Antibody Fv designs against a DUF982 domain-containing protein from Ensifer

Target, Ensifer DUF982 domain-containing protein: MVESWNKCVIISLPELDGAQIVWTPNKATVLLGENWPAASGVAYFDAVDKCSDAMVGTYPWEQVRVAFIAAIAEAKVTRLR

Starting binder, with heavy (HC) and light (LC) chains each numbered sequentially: VH: QVQLVQSGAEVKKPGSSVKVSCKASGGSISDAAISWVRQAPGQGLEWMGWIVLIYGTINYAQKFQGRVIITADESSNTAYMELNSLKSEDTAVYYCAKRDLPDPYSSSYYHSEIKDIWGQGTMVTVSS VL: DIVLTQTPLSLPVSLGDQASISCRSSQSRLPKILHLFLHWYLQKPGQSPKLLIYKGSNRASGVPDRFSGSGSGTDFTLKISRVEAEDLGVYFCSQAVQDSLITFGAGTKLELK

Computed backbone of the complex, before any changes:
Amino acid sequence: MVESWNKCVIISLPELDGAQIVWTPNKATVLLGENWPAASGVAYFDAVDKCSDAMVGTYPWEQVRVAFIAAIAEAKVTRLR
Amino acid sequence: QVQLVQSGAEVKKPGSSVKVSCKASGGSISDAAISWVRQAPGQGLEWMGWIVLIYGTINYAQKFQGRVIITADESSNTAYMELNSLKSEDTAVYYCAKRDLPDPYSSSYYHSEIKDIWGQGTMVTVSS
Amino acid sequence: DIVLTQTPLSLPVSLGDQASISCRSSQSRLPKILHLFLHWYLQKPGQSPKLLIYKGSNRASGVPDRFSGSGSGTDFTLKISRVEAEDLGVYFCSQAVQDSLITFGAGTKLELK
Repeated sequence: MVESWNKCVIISLPELDGAQIVWTPNKATVLLGENWPAASGVAYFDAVDKCSDAMVGTYPWEQVRVAFIAAIAEAKVTRLR
Repeated sequence: QVQLVQSGAEVKKPGSSVKVSCKASGGSISDAAISWVRQAPGQGLEWMGWIVLIYGTINYAQKFQGRVIITADESSNTAYMELNSLKSEDTAVYYCAKRDLPDPYSSSYYHSEIKDIWGQGTMVTVSS
Repeated sequence: DIVLTQTPLSLPVSLGDQASISCRSSQSRLPKILHLFLHWYLQKPGQSPKLLIYKGSNRASGVPDRFSGSGSGTDFTLKISRVEAEDLGVYFCSQAVQDSLITFGAGTKLELK
């Protein structure tokens, strides 16, 4: 069984071909830690910490989605959904 | 000051079980992650698992999955670790460690200090 | 599982020396953020471990500024600018990332020559 957010987030990143469909803090962490256009800013580090904590059960999964969307806005990443 | 006081040393036979308690004072276990870590004589630290009461999560290290049960009692502010089917290689000092969780709605979540408080340790000796 | 390789395993020093302890993670993913999951602990003789450095470089409360943590990618370092007697003991690095639970290095014993 796979836990997921109630709604996905879909983004386009310069380093990756095709839309990235994000259902989980796990996927969000990979994008933030490997493919993010600028590893800087308050919303970026907030999302990283919350995603990390959610994966080990010390932060609520659904609220991470909000933090990830804030990081998308801060980095001016193209959001498709 | 926050303190963790663990139950006393135990001597066990192979195949039996042990349950170690970890009572917190000066702080609540309800808003914390409680880890269990062991250290065999002359060896390093080995994380066993943790319980996070506010989010209802329990995680076990794969090595201990199926043998370890971590529980907590909020009314007594006490966490427990039970290790079953004991073997001689389970001889170790068992520590509990408490980490306070940041407010999930804090505007400075990523600036939150990590604060770990460890219990004094419980020696468990497994011998035939 | 992540393997944390600490070097050296034993570090003999004189009081007042600078000391440097390395931790290398087998995790090659997440290069931009891996340091945020790395922590350092000190276990003095006969005592429980105590958190020293968290998230790569942040000193825990009450830790003197002679301790500093640094690193990037998979290579992390703890430095002590001037070793004092109270600094003797075993230093452990610790890391927890996505697919693995908390892992400790084998430890580095800081001891007098």

The structures and binding outcomes here were all computed, with no measurements behind them.

1. The first mutant was HC Y109R/LC L30F. In CDR-H3, Y109 had packed against target D49, K50, D53 and Y59, hydrogen-bonding to D53; in CDR-L1, L30 had touched target T29, G33 and E34. With these changes, binding was expected to increase over the start, and the mutant became the working design. LC F30 lay against target T29 and G33 and kept a backbone hydrogen bond to E34. HC R109 only grazed target D46, but the backbones of HC H111 and S112 now bonded to target D49. The phenyl ring may suit the flat helix surface at glycine, though neither change was isolated.

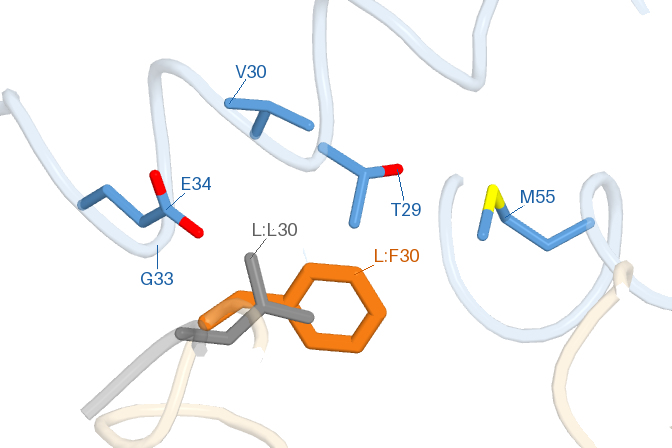
LC L30F near target T29, G33 and E34, with the old side chain gray, the new one orange and target residues blue. These views use one predicted model apiece and draw its polar contacts as dashes; some don't hold up in repeat predictions, and the text doesn't count them.

2. HC D116E/LC K32R changed a CDR-H3 aspartate with no stable target contact and a CDR-L1 lysine that grazed target G33. The predicted binding verdict was favorable, and both changes entered the working design. LC R32 packed against target A39, HC E116 stayed off the target, and the HC P104 backbone bonded to target Q63. Arginine's longer reach may have helped.

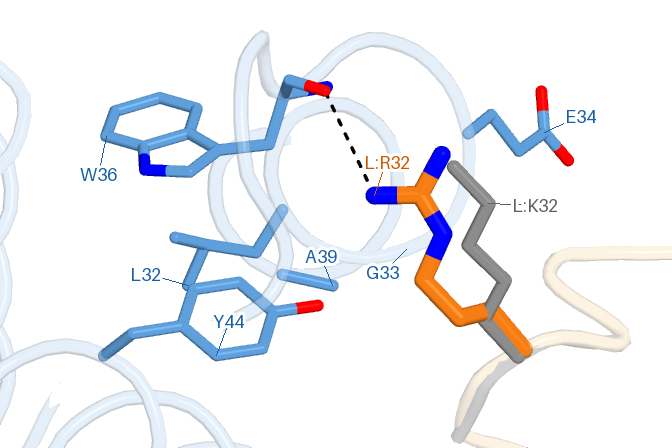
LC K32R near target G33, W36 and A39.

3. HC P102A/LC K55P replaced a CDR-H3 proline resting on target Y59 and a CDR-L2 lysine salt-bridged to target D49 and D53. So changed, the binder was predicted to bind far less strongly than the working design, which was retained. No reliable binding arrangement emerged. Removing the positive charge facing two aspartates was a plausible cause, as was altering the flexibility of both loops.

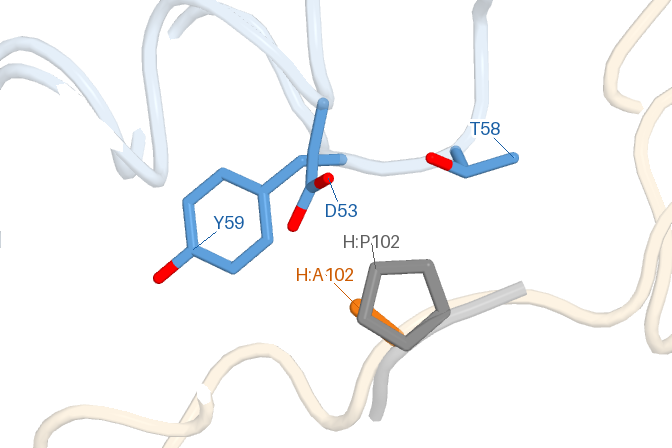
HC P102A near target D53, T58 and Y59.

4. In HC Y110S/LC F30L, the CDR-H3 tyrosine had touched target F45 and D46, and the phenylalanine target T29, G33 and E34. One would have expected this mutant to bind more weakly than the working design, and it was dropped. HC S110 made no lasting contact, while LC L30 shifted to target V30 and lost the bond to E34. Losing either ring could have reduced the buried surface.

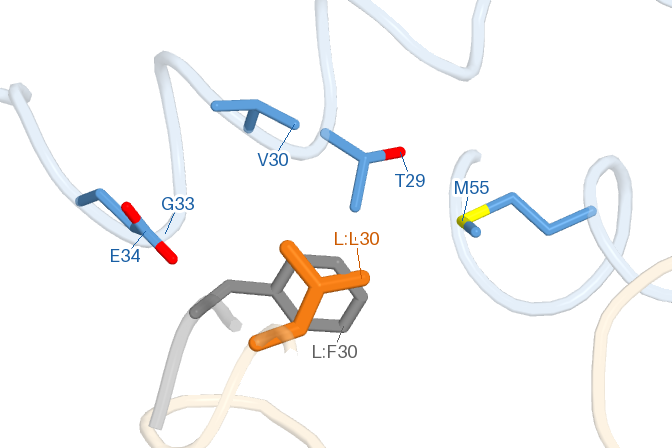
LC F30L near target T29, V30 and G33.

5. LC F30L/LC F37Y altered two CDR-L1 rings, the first on target T29 and G33, the second on target S52 and M55. Against the working design, the mutant was computed to bind far more weakly and was discarded. LC Y37 kept the same partners, while LC L30 touched target T29, V30 and E34, and LC R29 left target V30. The added hydroxyl may have been costly to bury, but the contacts did not explain so large a drop.

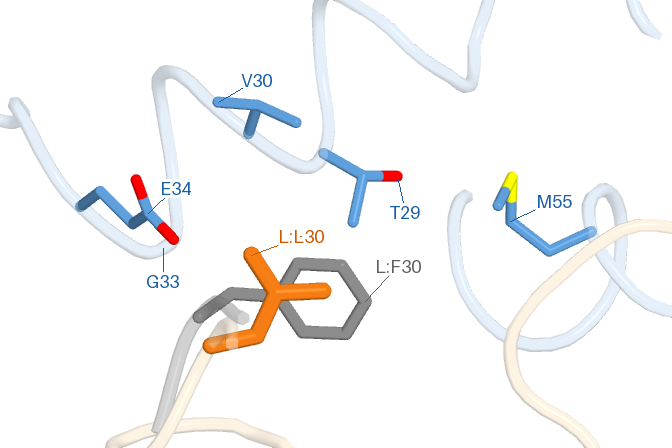
LC F30L beside target T29, V30 and E34.

6. HC S108N/LC K55R replaced a CDR-H3 serine hydrogen-bonded to target K50 and the lysine bridging target D49 and D53. Binding was expected to decrease sharply, so the working design stood. HC N108 merely brushed target D46, and LC R55 target D49. HC R109 gained a salt bridge to target D49, but HC P102 and P104 lost contacts with target Y59, P60 and Q63. Arginine kept the charge but apparently fitted the aspartate pair less well.

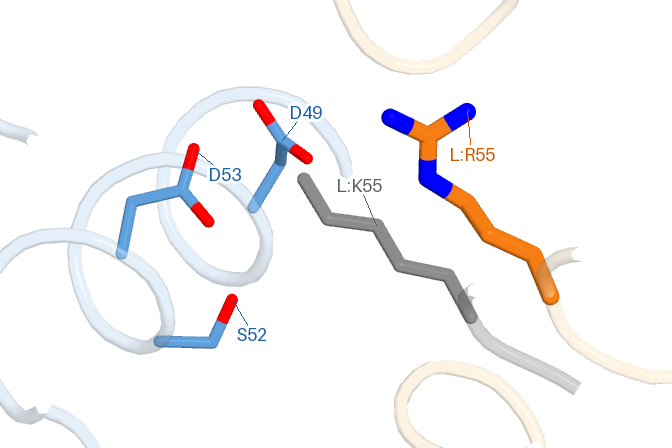
LC K55R near target D49, S52 and D53.

7. HC S106E/LC S100A changed serines in CDR-H3 and CDR-L3, neither in stable contact with the target. The computed binding verdict was favorable, making this the working design. LC A100 formed a backbone-to-backbone hydrogen bond with target V56, and HC E106 lightly touched target K50. HC S112 also bonded to target D53, and HC P102 reached target T58. Alanine may have settled its loop, and glutamate may have added attraction to the lysine; their shares were unresolved.

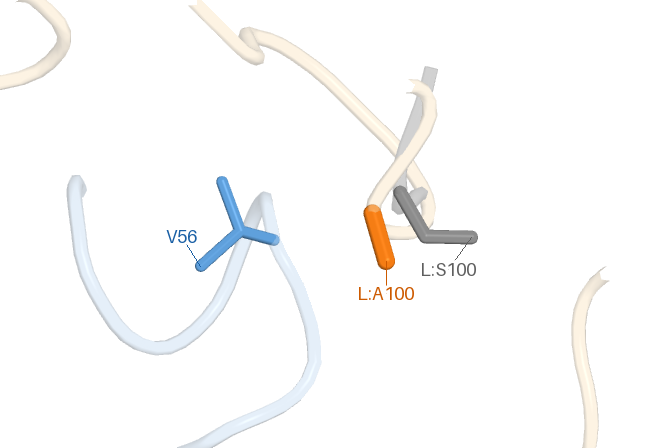
LC S100A near target V56.

8. In HC V52T/LC R29S, the CDR-H2 valine had grazed target G57, while the CDR-L1 arginine had rested on target V30 and salt-bridged E34. With these changes, the binder was predicted to bind much less strongly than the working design, and neither was kept. HC T52 still grazed target G57, LC S29 scarcely reached target E34, and LC A100 lost its backbone bond. The missing salt bridge seemed the likeliest cost.

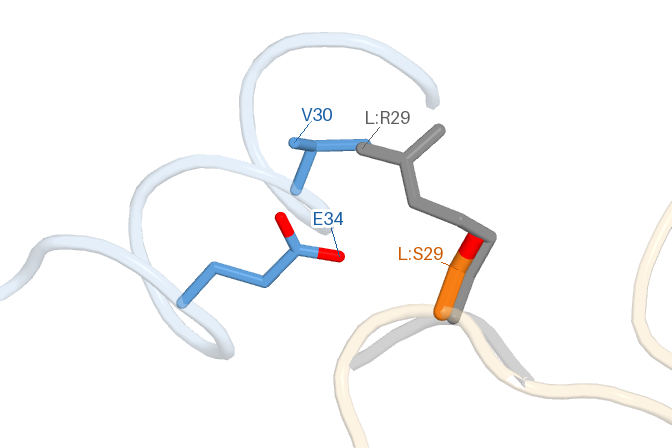
LC R29S near target V30 and E34.

9. HC I54L/LC F30L changed a CDR-H2 residue without lasting target contact and the ring on target T29 and G33. One would have expected weaker binding than with the working design, which stayed. HC L54 found no partner, and LC L30 again took up target V30 as LC R29 lost it. Branched leucine may have crowded the neighboring arginine.

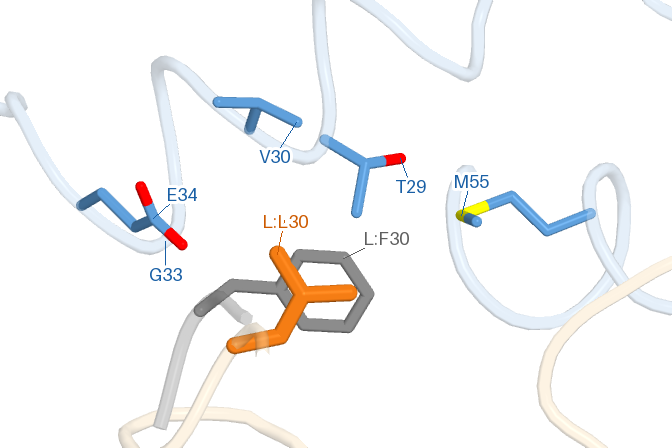
LC F30L with target V30, G33 and E34.

10. LC R29S/LC L36A shortened the arginine on target V30 and E34 and a CDR-L1 leucine on target V48 and S52. Set against the working design, the mutant was modelled as the weaker binder and dropped. Both smaller residues only skimmed the target, and LC D99 and A100 lost their backbone bonds to target M55 and V56. Both positions probably needed longer side chains.

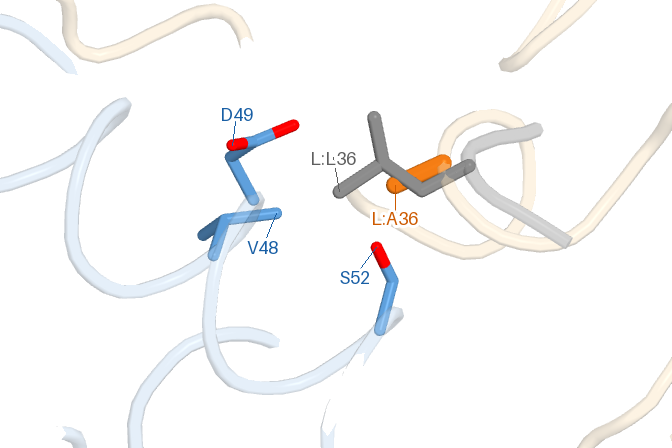
LC L36A near target V48, D49 and S52.

11. HC H111Y/LC F30A replaced a CDR-H3 histidine grazing target D49 and the ring covering target T29 and G33. Binding was expected to fall far below that of the working design, which was retained. HC Y111 packed against target F45 and D49, but LC A30 lost target T29, and the CDR-L3 backbone bonds disappeared. The added packing apparently could not offset these losses.

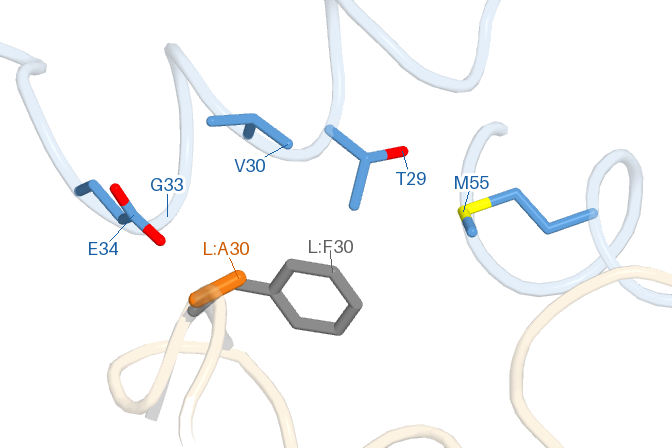
LC F30A near target T29, G33 and E34.

12. LC F30L/LC L36A changed the residues covering target T29 and G33, and V48 and S52, respectively. The predicted binding verdict was strongly unfavorable, leaving the working design in place. LC L30 lay on target V30 and E34 without its backbone bond, and LC A36 hardly reached target V48 and S52. Shrinking two hydrophobic side chains likely loosened CDR-L1 on the helices.

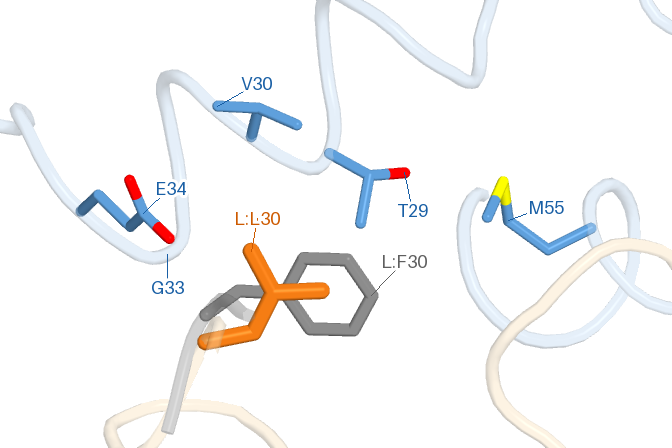
LC F30L beside target V30, G33 and E34.

13. In HC A32G/LC F30L, the CDR-H1 alanine had made no stable contact, while the ring had covered target T29 and G33. Thus altered, the binder was computed to bind far less strongly than the working design and was set aside. HC G32 stayed off the target, LC L30 replaced LC R29 on target V30, and LC A100 lost its backbone bond. Glycine's flexibility may have added a cost invisible in the contacts.

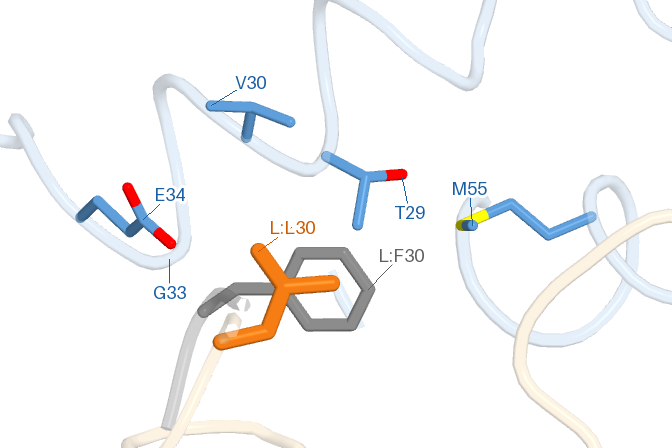
LC F30L with target T29, V30 and G33.

14. HC V52T/HC P102L changed the valine grazing target G57 and the proline packed against target D53, T58 and Y59. One would have expected this mutant to bind more weakly than the working design, and it was not kept. HC T52 and L102 bonded to the backbones of target G57 and T58, respectively, but HC W50, Y55 and position 102 stopped packing against target T58. New hydrogen bonds seemingly did not repay the lost packing.

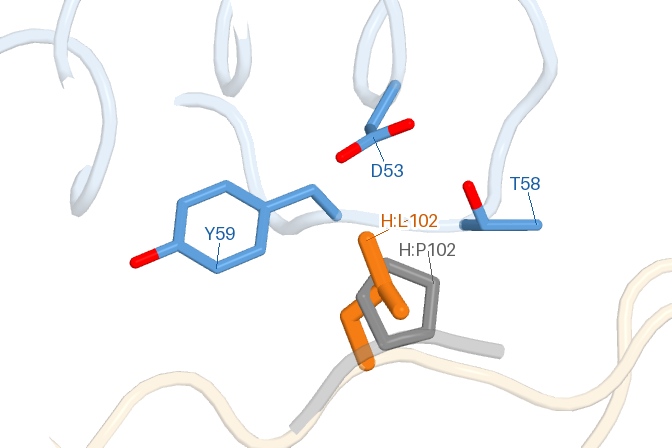
HC P102L near target D53, T58 and Y59.

15. HC V52T/LC F30L replaced the valine near target G57 and the ring on target T29 and G33. Versus the working design, the mutant was predicted to bind much more weakly and was discarded. HC T52 bonded to the target G57 backbone, but LC L30 took target V30 from LC R29, and the CDR-L3 backbone bonds were lost. The light-chain losses probably outweighed the new bond.

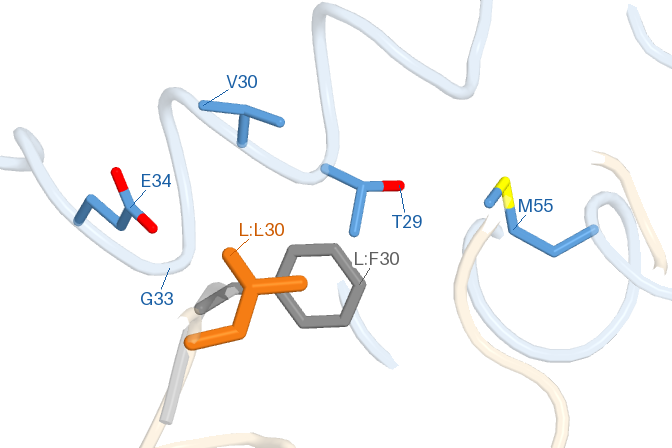
LC F30L near target V30, E34 and M55.

16. HC H111R/LC K55R changed the histidine grazing target D49 and the lysine paired with target D49 and D53. Binding was expected to decrease greatly, and the working design stood. HC R111 packed against target D49, LC R55 bridged only target D53, and LC A100 lost its backbone bond. Placement of positive charge seemed to matter more than its amount.

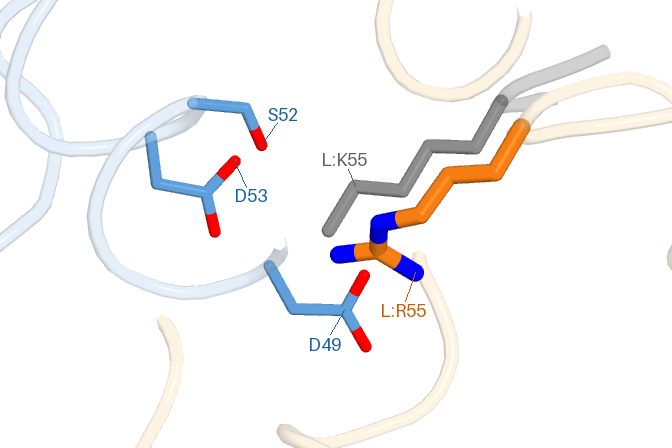
LC K55R beside target D49, S52 and D53.

The best design was mutant 7, carrying HC S106E/Y109R/D116E and LC L30F/K32R/S100A. It was predicted to bind far better than the start, with moderate confidence in its modelled interface.

Final design: VH: QVQLVQSGAEVKKPGSSVKVSCKASGGSISDAAISWVRQAPGQGLEWMGWIVLIYGTINYAQKFQGRVIITADESSNTAYMELNSLKSEDTAVYYCAKRDLPDPYESSRYHSEIKEIWGQGTMVTVSS VL: DIVLTQTPLSLPVSLGDQASISCRSSQSRFPRILHLFLHWYLQKPGQSPKLLIYKGSNRASGVPDRFSGSGSGTDFTLKISRVEAEDLGVYFCSQAVQDALITFGAGTKLELK

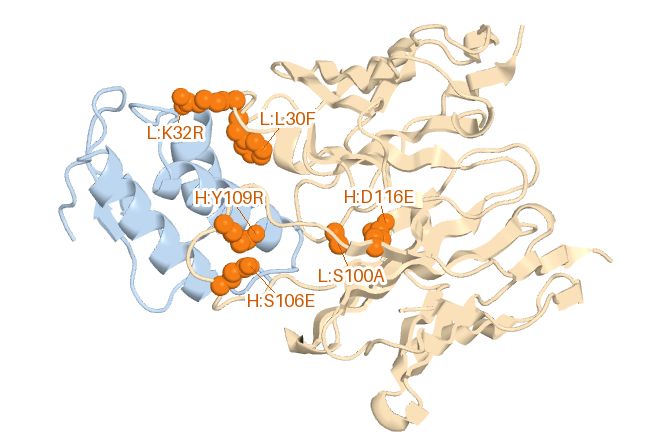
The whole final complex, with the target pale blue, the binder pale orange and side chains differing from the start as orange spheres.

The predictions favored bulky hydrophobic residues against the target's helices: LC F30 on target T29 and G33, and LC I33, L36 and F37 across target V48, S52 and M55. They favored well-placed partners for the acids: LC R29 for target E34, and LC K55 with HC S112 for target D49 and D53. Target T58, Y59 and P60 were covered by aromatic and nonpolar HC W50, Y55, L101, P102 and P104, and target F45 by HC Y110. LC D99 and A100 added backbone bonds to target M55 and V56.

Changes always came in pairs, so individual effects remained inferences. Even so, the predictions argued against shrinking LC R29, F30 or L36 or HC Y110, replacing HC P102 or LC K55 (even with arginine at the latter), and trading established packing for new hydrogen bonds.